# Substitutions in an antibody Fv against a Lactococcus helix-turn-helix regulator

Target, a helix-turn-helix transcriptional regulator from Lactococcus: MLETHKSRKVNTTYSGMWNKIEKIMQEKNISTYRLSKMTGISKQYFSQMKLKQTENPSFETVCKIADALDVDINVFREK

Starting Fv: VH: EVQLVQSGAEVKKPGESLKISCQAFGYTSTIYFDEWIRQMPGQGLEWIGLIALDDNYENYNENFKGQATLSADKSSSTAYLQWSSLKASDTAMYFCARSDVSRGYRHALDYWGQGTMVTVSS VL: DVVMTQTPLSLPVTPGEPASISCTSGQSLLLSSGNTYLHWYLQKPGQSPKLLIYKVSNRASGVPDRFSGSGSGTDFTLKISRVEAEDVGVYFCSQRVGSRLTFGQGTKLEIK

This is the structural model for those sequences.
Amino acid sequence: MLETHKSRKVNTTYSGMWNKIEKIMQEKNISTYRLSKMTGISKQYFSQMKLKQTENPSFETVCKIADALDVDINVFREK
Amino acid sequence: EVQLVQSGAEVKKPGESLKISCQAFGYTSTIYFDEWIRQMPGQGLEWIGLIALDDNYENYNENFKGQATLSADKSSSTAYLQWSSLKASDTAMYFCARSDVSRGYRHALDYWGQGTMVTVSS
Amino acid sequence: DVVMTQTPLSLPVTPGEPASISCTSGQSLLLSSGNTYLHWYLQKPGQSPKLLIYKVSNRASGVPDRFSGSGSGTDFTLKISRVEAEDVGVYFCSQRVGSRLTFGQGTKLEIK
Repeated sequence: MLETHKSRKVNTTYSGMWNKIEKIMQEKNISTYRLSKMTGISKQYFSQMKLKQTENPSFETVCKIADALDVDINVFREK
Repeated sequence: EVQLVQSGAEVKKPGESLKISCQAFGYTSTIYFDEWIRQMPGQGLEWIGLIALDDNYENYNENFKGQATLSADKSSSTAYLQWSSLKASDTAMYFCARSDVSRGYRHALDYWGQGTMVTVSS
Repeated sequence: DVVMTQTPLSLPVTPGEPASISCTSGQSLLLSSGNTYLHWYLQKPGQSPKLLIYKVSNRASGVPDRFSGSGSGTDFTLKISRVEAEDVGVYFCSQRVGSRLTFGQGTKLEIK
């Protein structure tokens, strides 16, 4: 097993972010496909975020997601 | 280049239903939302709701839930507004409008149809 | 739910003179992203509305530079540096906080 890819991508900071995004999507009945169309962000990017392969999404990306889901960006902050 | 063409004017009696259409022509690969706005005679603009043409995601102004129903036919790039049990106070010009999703979900309404005048009278 | 209030509701203007229209929202339109989805539309007599200014200050394609938008938070302004006869019509501000779209009451600009 390649230790480097698992240890580098398992960051507790980002596990909370996707879980929060997914919960809001479920509450608002928004699919990953729909979120991709609303934000202009690829479905592949969301797949990587779910698998915790994206360590530091850009502020612009977080803003696009927050605007599409109609939430304050601070919902996605750790703590 | 993008043009929205609405169905023709309608004269209705109270209690009748309405179904009007809005078809897009031109390049529309990034135009997925159809929004409906009405304007009563001499009045301002009221947002009715929106529908996504690709997956039929809907969002309504609460004031029109139960009266307005939006639907879409993706293959023809056509959206429909249905209105149940019309009242004389529903006499208005009904516009469809669409935004280009490549500019973000909340961007302005880039394209407007010509309007469909609906008159409801005895 | 967000109420948009325009002043004045009627604006008679002498050609060549400046004009200013105010739009005030019942809550801040500044999103945590820094975006403000405040737009202006012009509905000329007998026509559909057309996009004039988007996101506070950006002119739509083909809009003359005598039109400008400004403001932040709850207070926004559309200015016309020199009114021309073709500018006659009803000006609407609009907002989208959340998925809902609301409009101001409209400002009817007339040549006097």

The site includes a basic helical stretch around Tyr33, Arg34 and Lys37, and a more acidic patch running from Cys63 through Asp67 to Ile73. Binder residues carry VH or VL, numbered sequentially along each chain; all others are the target's. Structures and binding effects here are computed, not measured.

Each candidate modifies the incumbent, the best design so far, and is compared with it.

## VH Asp54 to Glu, VL Gly98 to Asn

What follows from enlarging these CDR-H2 and CDR-L3 residues?

Prediction: The candidate ranks worse. VH Asp54 normally salt-bridges Arg34 and hydrogen-bonds to Tyr33, while the VL Gly98 backbone bonds to Asp70. The altered Fv cannot be placed reliably, and either substitution could be responsible.

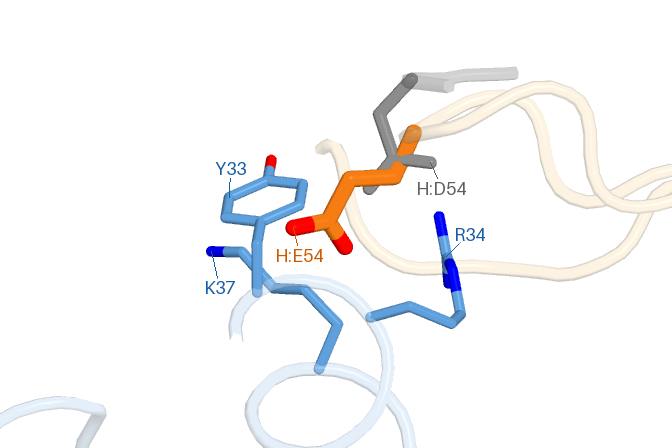
VH Asp54 to Glu near Tyr33, Arg34 and Lys37, with the old side chain gray, the new orange and the target blue. Only one of the repeated predictions is pictured each time, with dashes for its possible hydrogen bonds; the discussion ignores those that don't recur across predictions.

## VH Tyr32 to Lys

How does a positive charge fare here in CDR-H1?

Prediction: It underperforms in silico. The incumbent's ring rests against Lys37, whereas the candidate's binding geometry is uncertain. Lysine may be repelled by this basic stretch.

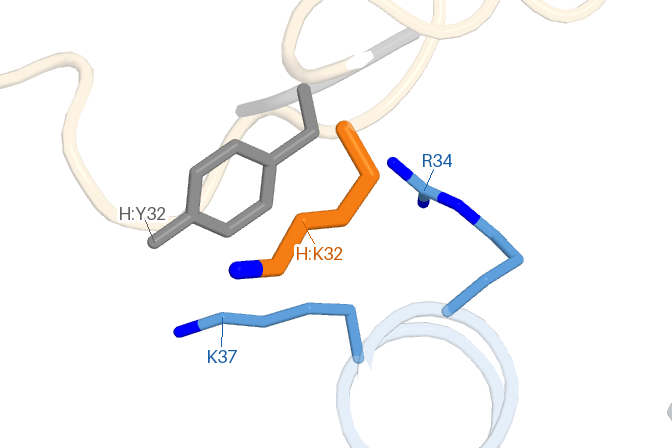
VH Tyr32 to Lys beside Arg34 and Lys37.

## VH Tyr32 to Leu, VL Ser32 to Gly

What about smaller residues in CDR-H1 and CDR-L1?

Prediction: A weaker binder is expected, with no dependable pose. The pair removes both the ring against Lys37 and the serine that touches Ile73 and hydrogen-bonds to its backbone. Their effects cannot be separated.

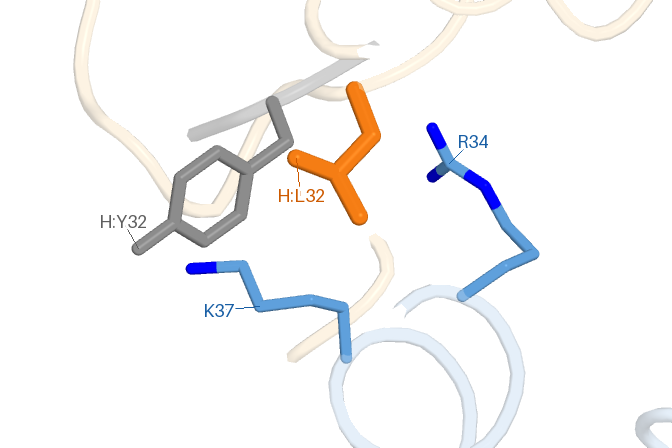
VH Tyr32 to Leu beside Arg34 and Lys37.

## VL Ser32 to Tyr

What does an aromatic ring do at this CDR-L1 position?

Prediction: This candidate ranks far better and becomes the incumbent. Tyrosine keeps serine's Ile73 contacts, spreads over Cys63, Ala66 and Asp67, and adds a backbone hydrogen bond to Asp67. The broader packing probably explains the gain. Elsewhere, VL Ser33 gains a backbone bond to Asp67 and VH Tyr57 reaches Met38, while VL Gly98 loses its bond to Asp70.

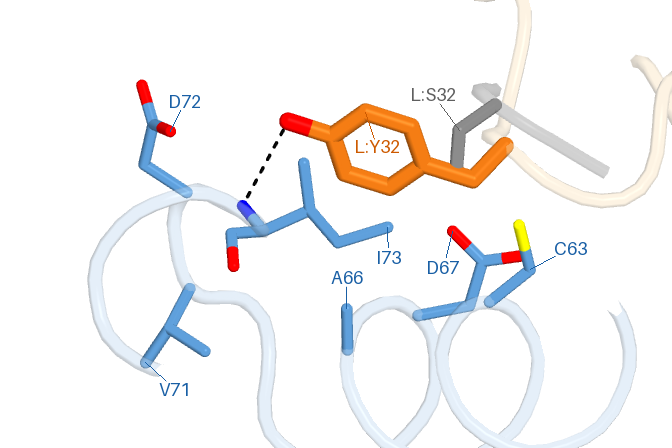
VL Ser32 to Tyr among Cys63, Ala66, Asp67 and Ile73.

## VH Asp54 to Gln

How does a neutral amide compare in CDR-H2?

Prediction: By the model, binding is far less likely, and no clear pose emerges. Glutamine is longer and cannot reproduce the salt bridge to Arg34. Aspartate's charge and short reach may both matter beside Arg34 and Tyr33.

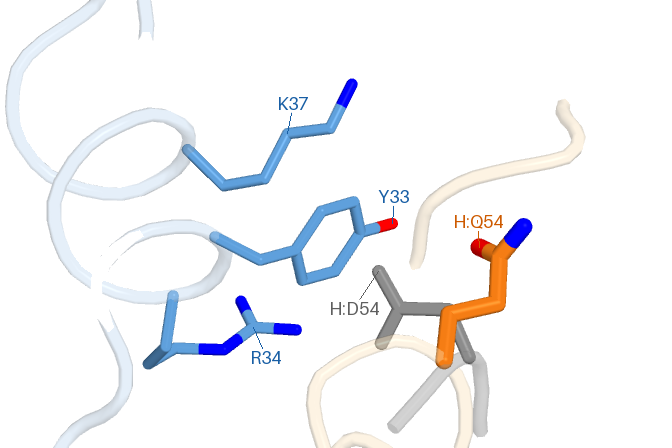
VH Asp54 to Gln near Tyr33, Arg34 and Lys37.

## VH Arg103 to Phe

What happens when CDR-H3 trades a charge for a ring?

Prediction: The ranking is about the same. Neither residue holds a lasting contact with the target, and the incumbent stays.

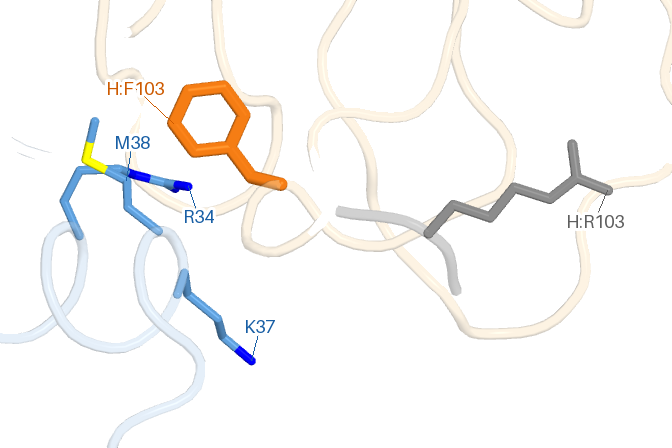
VH Arg103 to Phe with Arg34, Lys37 and Met38.

## VH Tyr57 to Asp

How does another acid in CDR-H2 fare?

Prediction: It underperforms badly in silico. Tyrosine lies against Ile30, Arg34 and Met38; with aspartate, the model cannot settle on a pose. A small carboxylate presumably cannot replace that broad packing, even near an arginine.

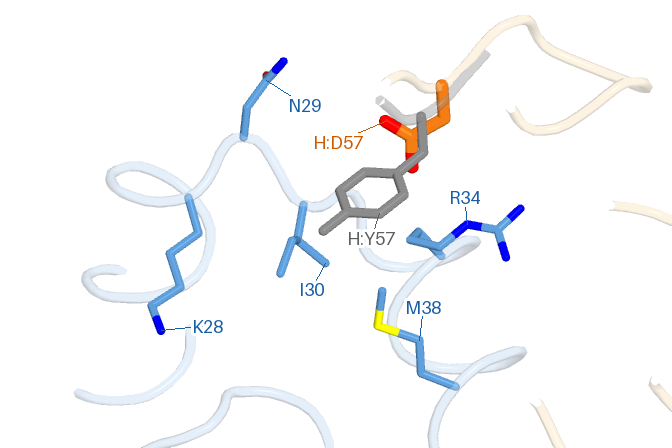
VH Tyr57 to Asp near Ile30, Arg34 and Met38.

## VL Tyr32 to Arg

What does a long, basic side chain do here in CDR-L1?

Prediction: A much weaker binder is expected, and its placement is uncertain. Arginine could in principle pair with Asp67, but that apparently cannot replace a ring covering Cys63, Ala66, Asp67 and Ile73.

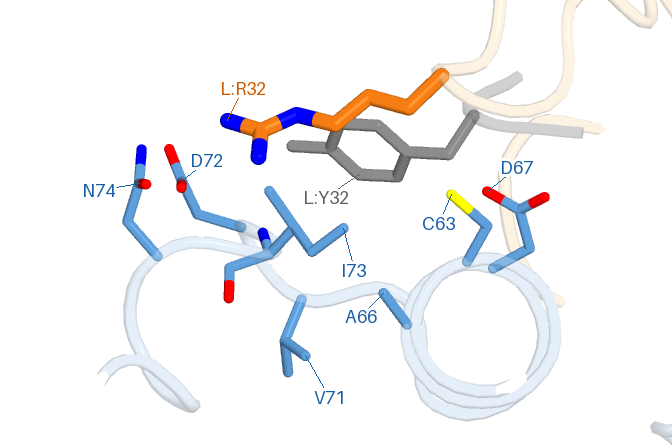
VL Tyr32 to Arg among Cys63, Ala66, Asp67 and Ile73.

## VH Tyr57 to Phe

Does this CDR-H2 hydroxyl matter?

Prediction: The candidate ranks worse. Phenylalanine keeps the Ile30 contact but loses Arg34 and Met38. The hydroxyl may help position the ring, although no hydrogen bond from it to the target is evident.

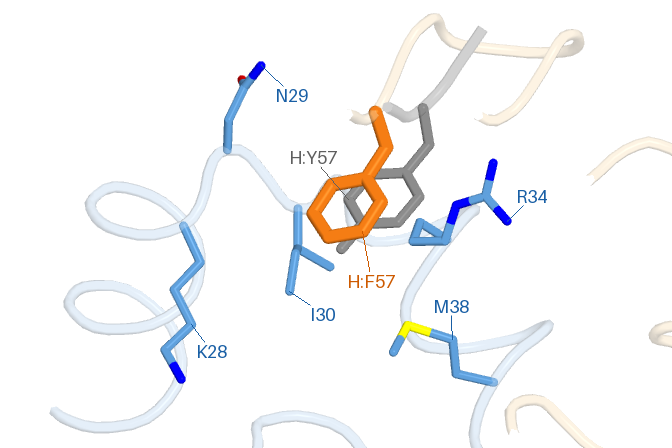
VH Tyr57 to Phe near Ile30, Arg34 and Met38.

## VH Arg103 to Phe, VL Ser33 to Ala

How do these CDR-H3 and CDR-L1 substitutions fare together?

Prediction: They outperform the incumbent by a wide margin in silico, and both carry forward. VL Ala33 gives up serine's side-chain hydrogen bond to Asp67, keeps the backbone one, and nestles against Cys63 and Lys64. VH Phe103 still has no stable contact and made little difference alone. That points to the alanine, though the two could cooperate.

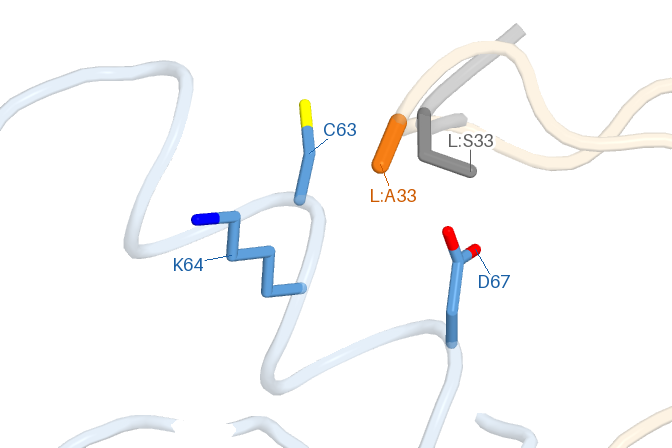
VL Ser33 to Ala beside Cys63, Lys64 and Asp67.

## VL Ser99 to Val

What does a branched, nonpolar residue do in CDR-L3?

Prediction: Binding is about as likely as before, by the model. Serine has no consistent contact and valine only grazes Met38, so the incumbent remains.

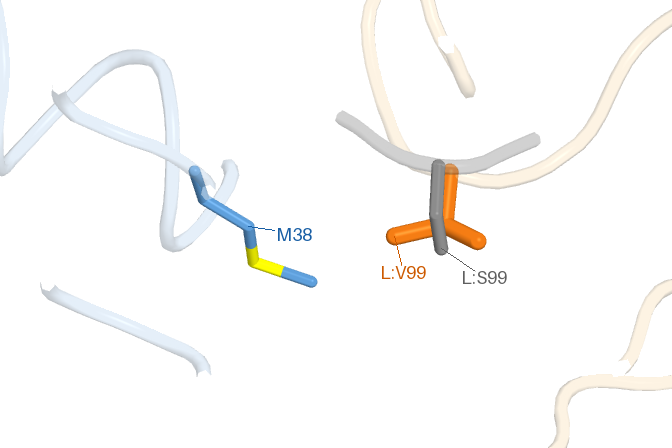
VL Ser99 to Val near Met38.

## VH Asp54 to Ser, VL Tyr32 to Glu

What if CDR-H2 loses an acid and CDR-L1 gains one?

Prediction: The candidate ranks far worse and has no trustworthy pose. Serine cannot salt-bridge Arg34, while glutamate removes the ring spanning Cys63 to Ile73 and may repel Asp67. Either loss could suffice.

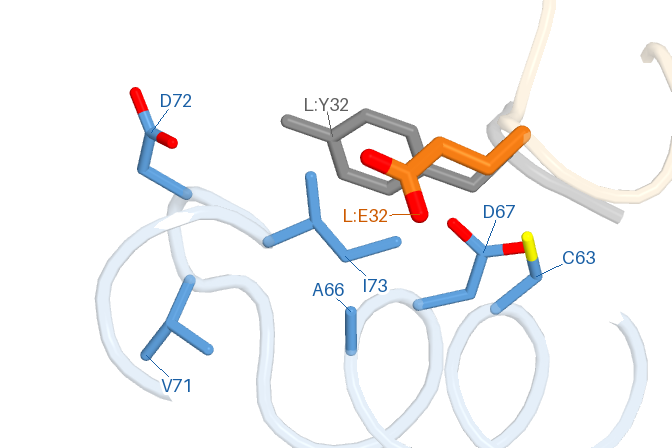
VL Tyr32 to Glu among Cys63, Ala66, Asp67 and Ile73.

## VH Tyr105 to Glu

How does an acid fare in CDR-H3?

Prediction: A stronger binder is expected, and it becomes the incumbent. The tyrosine, which met Met38 in the starting design, now has no persistent contact, and neither does glutamate. However, VH Phe103 gains packing against Thr39 and Lys64 and a backbone-to-backbone hydrogen bond with Lys37, while VH Tyr57 leaves Met38. The benefit seems indirect, perhaps from a repositioned loop or a charge suited to the basic surface.

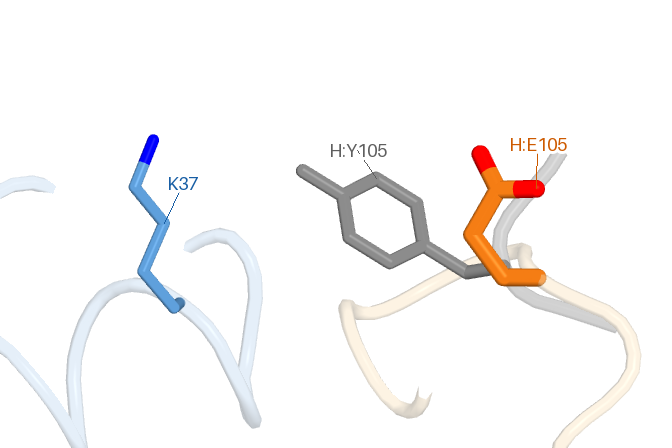
VH Tyr105 to Glu with Lys37.

## VL Val97 to Ser

What does a small polar residue change here in CDR-L3?

Prediction: The two designs perform about equally in silico, and valine stays. It rests against Asp70, which serine only brushes, suggesting that this contact contributes little.

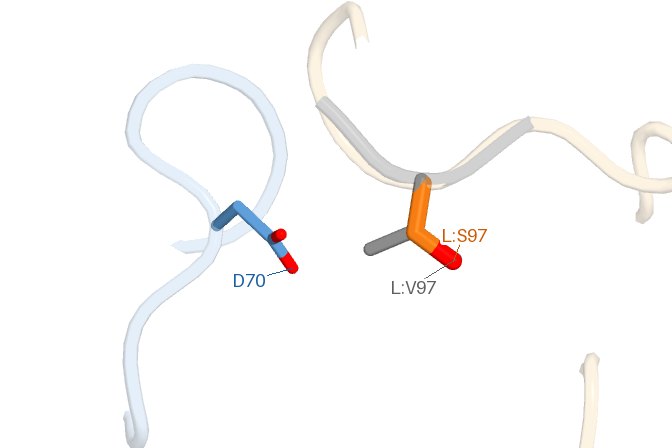
VL Val97 to Ser beside Asp70.

## VH Tyr57 to Arg, VL Leu31 to Thr

How does this CDR-H2 and CDR-L1 pair compare?

Prediction: The model finds it far less likely to bind. VH Arg57 keeps Asn29 and Ile30, adds Ser31 and a hydrogen bond to the Ile30 backbone, but leaves Arg34. VL Thr31 retains leucine's packing against Asp67 and adds a hydrogen bond there. VH Asn59 also bonds to Arg34. Yet VH Asp54 loses its Arg34 salt bridge and Tyr33 hydrogen bond, and VH Asp55 leaves Tyr33. Those losses probably outweigh the gains, though neither substitution is isolated.

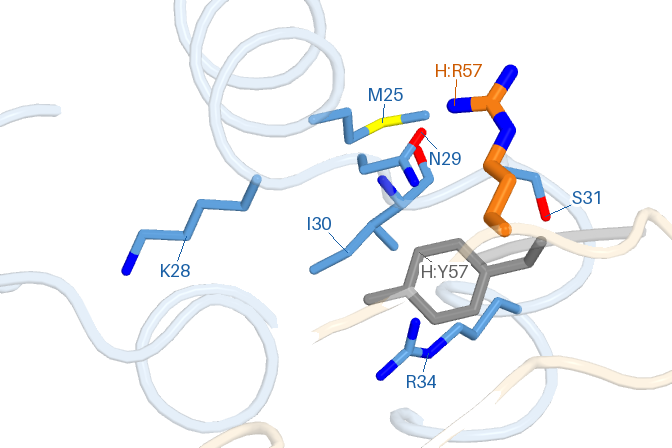
VH Tyr57 to Arg near Asn29, Ile30, Ser31 and Arg34.

## The resulting design

The best design carries VL Ser32 to Tyr, VL Ser33 to Ala, VH Arg103 to Phe and VH Tyr105 to Glu. It ranks far better than the start, with a confidently predicted interface.

Final Fv: VH: EVQLVQSGAEVKKPGESLKISCQAFGYTSTIYFDEWIRQMPGQGLEWIGLIALDDNYENYNENFKGQATLSADKSSSTAYLQWSSLKASDTAMYFCARSDVSFGERHALDYWGQGTMVTVSS VL: DVVMTQTPLSLPVTPGEPASISCTSGQSLLLYAGNTYLHWYLQKPGQSPKLLIYKVSNRASGVPDRFSGSGSGTDFTLKISRVEAEDVGVYFCSQRVGSRLTFGQGTKLEIK

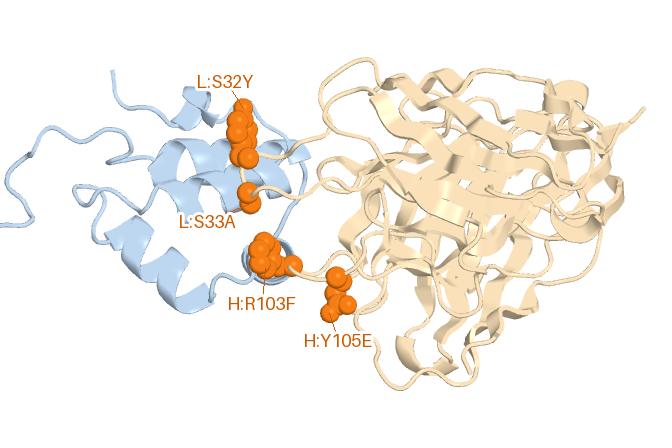
The final complex, with the target pale blue, the binder pale orange and side chains differing from the start as orange spheres.

## What this target wants

On the basic side, the predictions favor aspartate at VH 54, which joins VH Asp55 in pairing with Arg34 and packing against Tyr33. They favor tyrosine at VH 57, against Asn29, Ile30 and Arg34. On the acidic side, they favor tyrosine at VL 32, covering Cys63, Ala66, Asp67 and Ile73, and a small nonpolar residue at VL 33, both bonding to Asp67 through their backbones.

In CDR-H3, they favor glutamate at VH 105 alongside phenylalanine at VH 103, whose ring meets Thr39, Gly40 and Lys64. VL 97 and VL 99 tolerate the substitutions tried.

They argue against replacing VH Asp54, putting charges in place of the tyrosines at VH 32, VH 57 or VL 32, and gaining hydrogen bonds at the expense of the VH Asp54 salt bridge.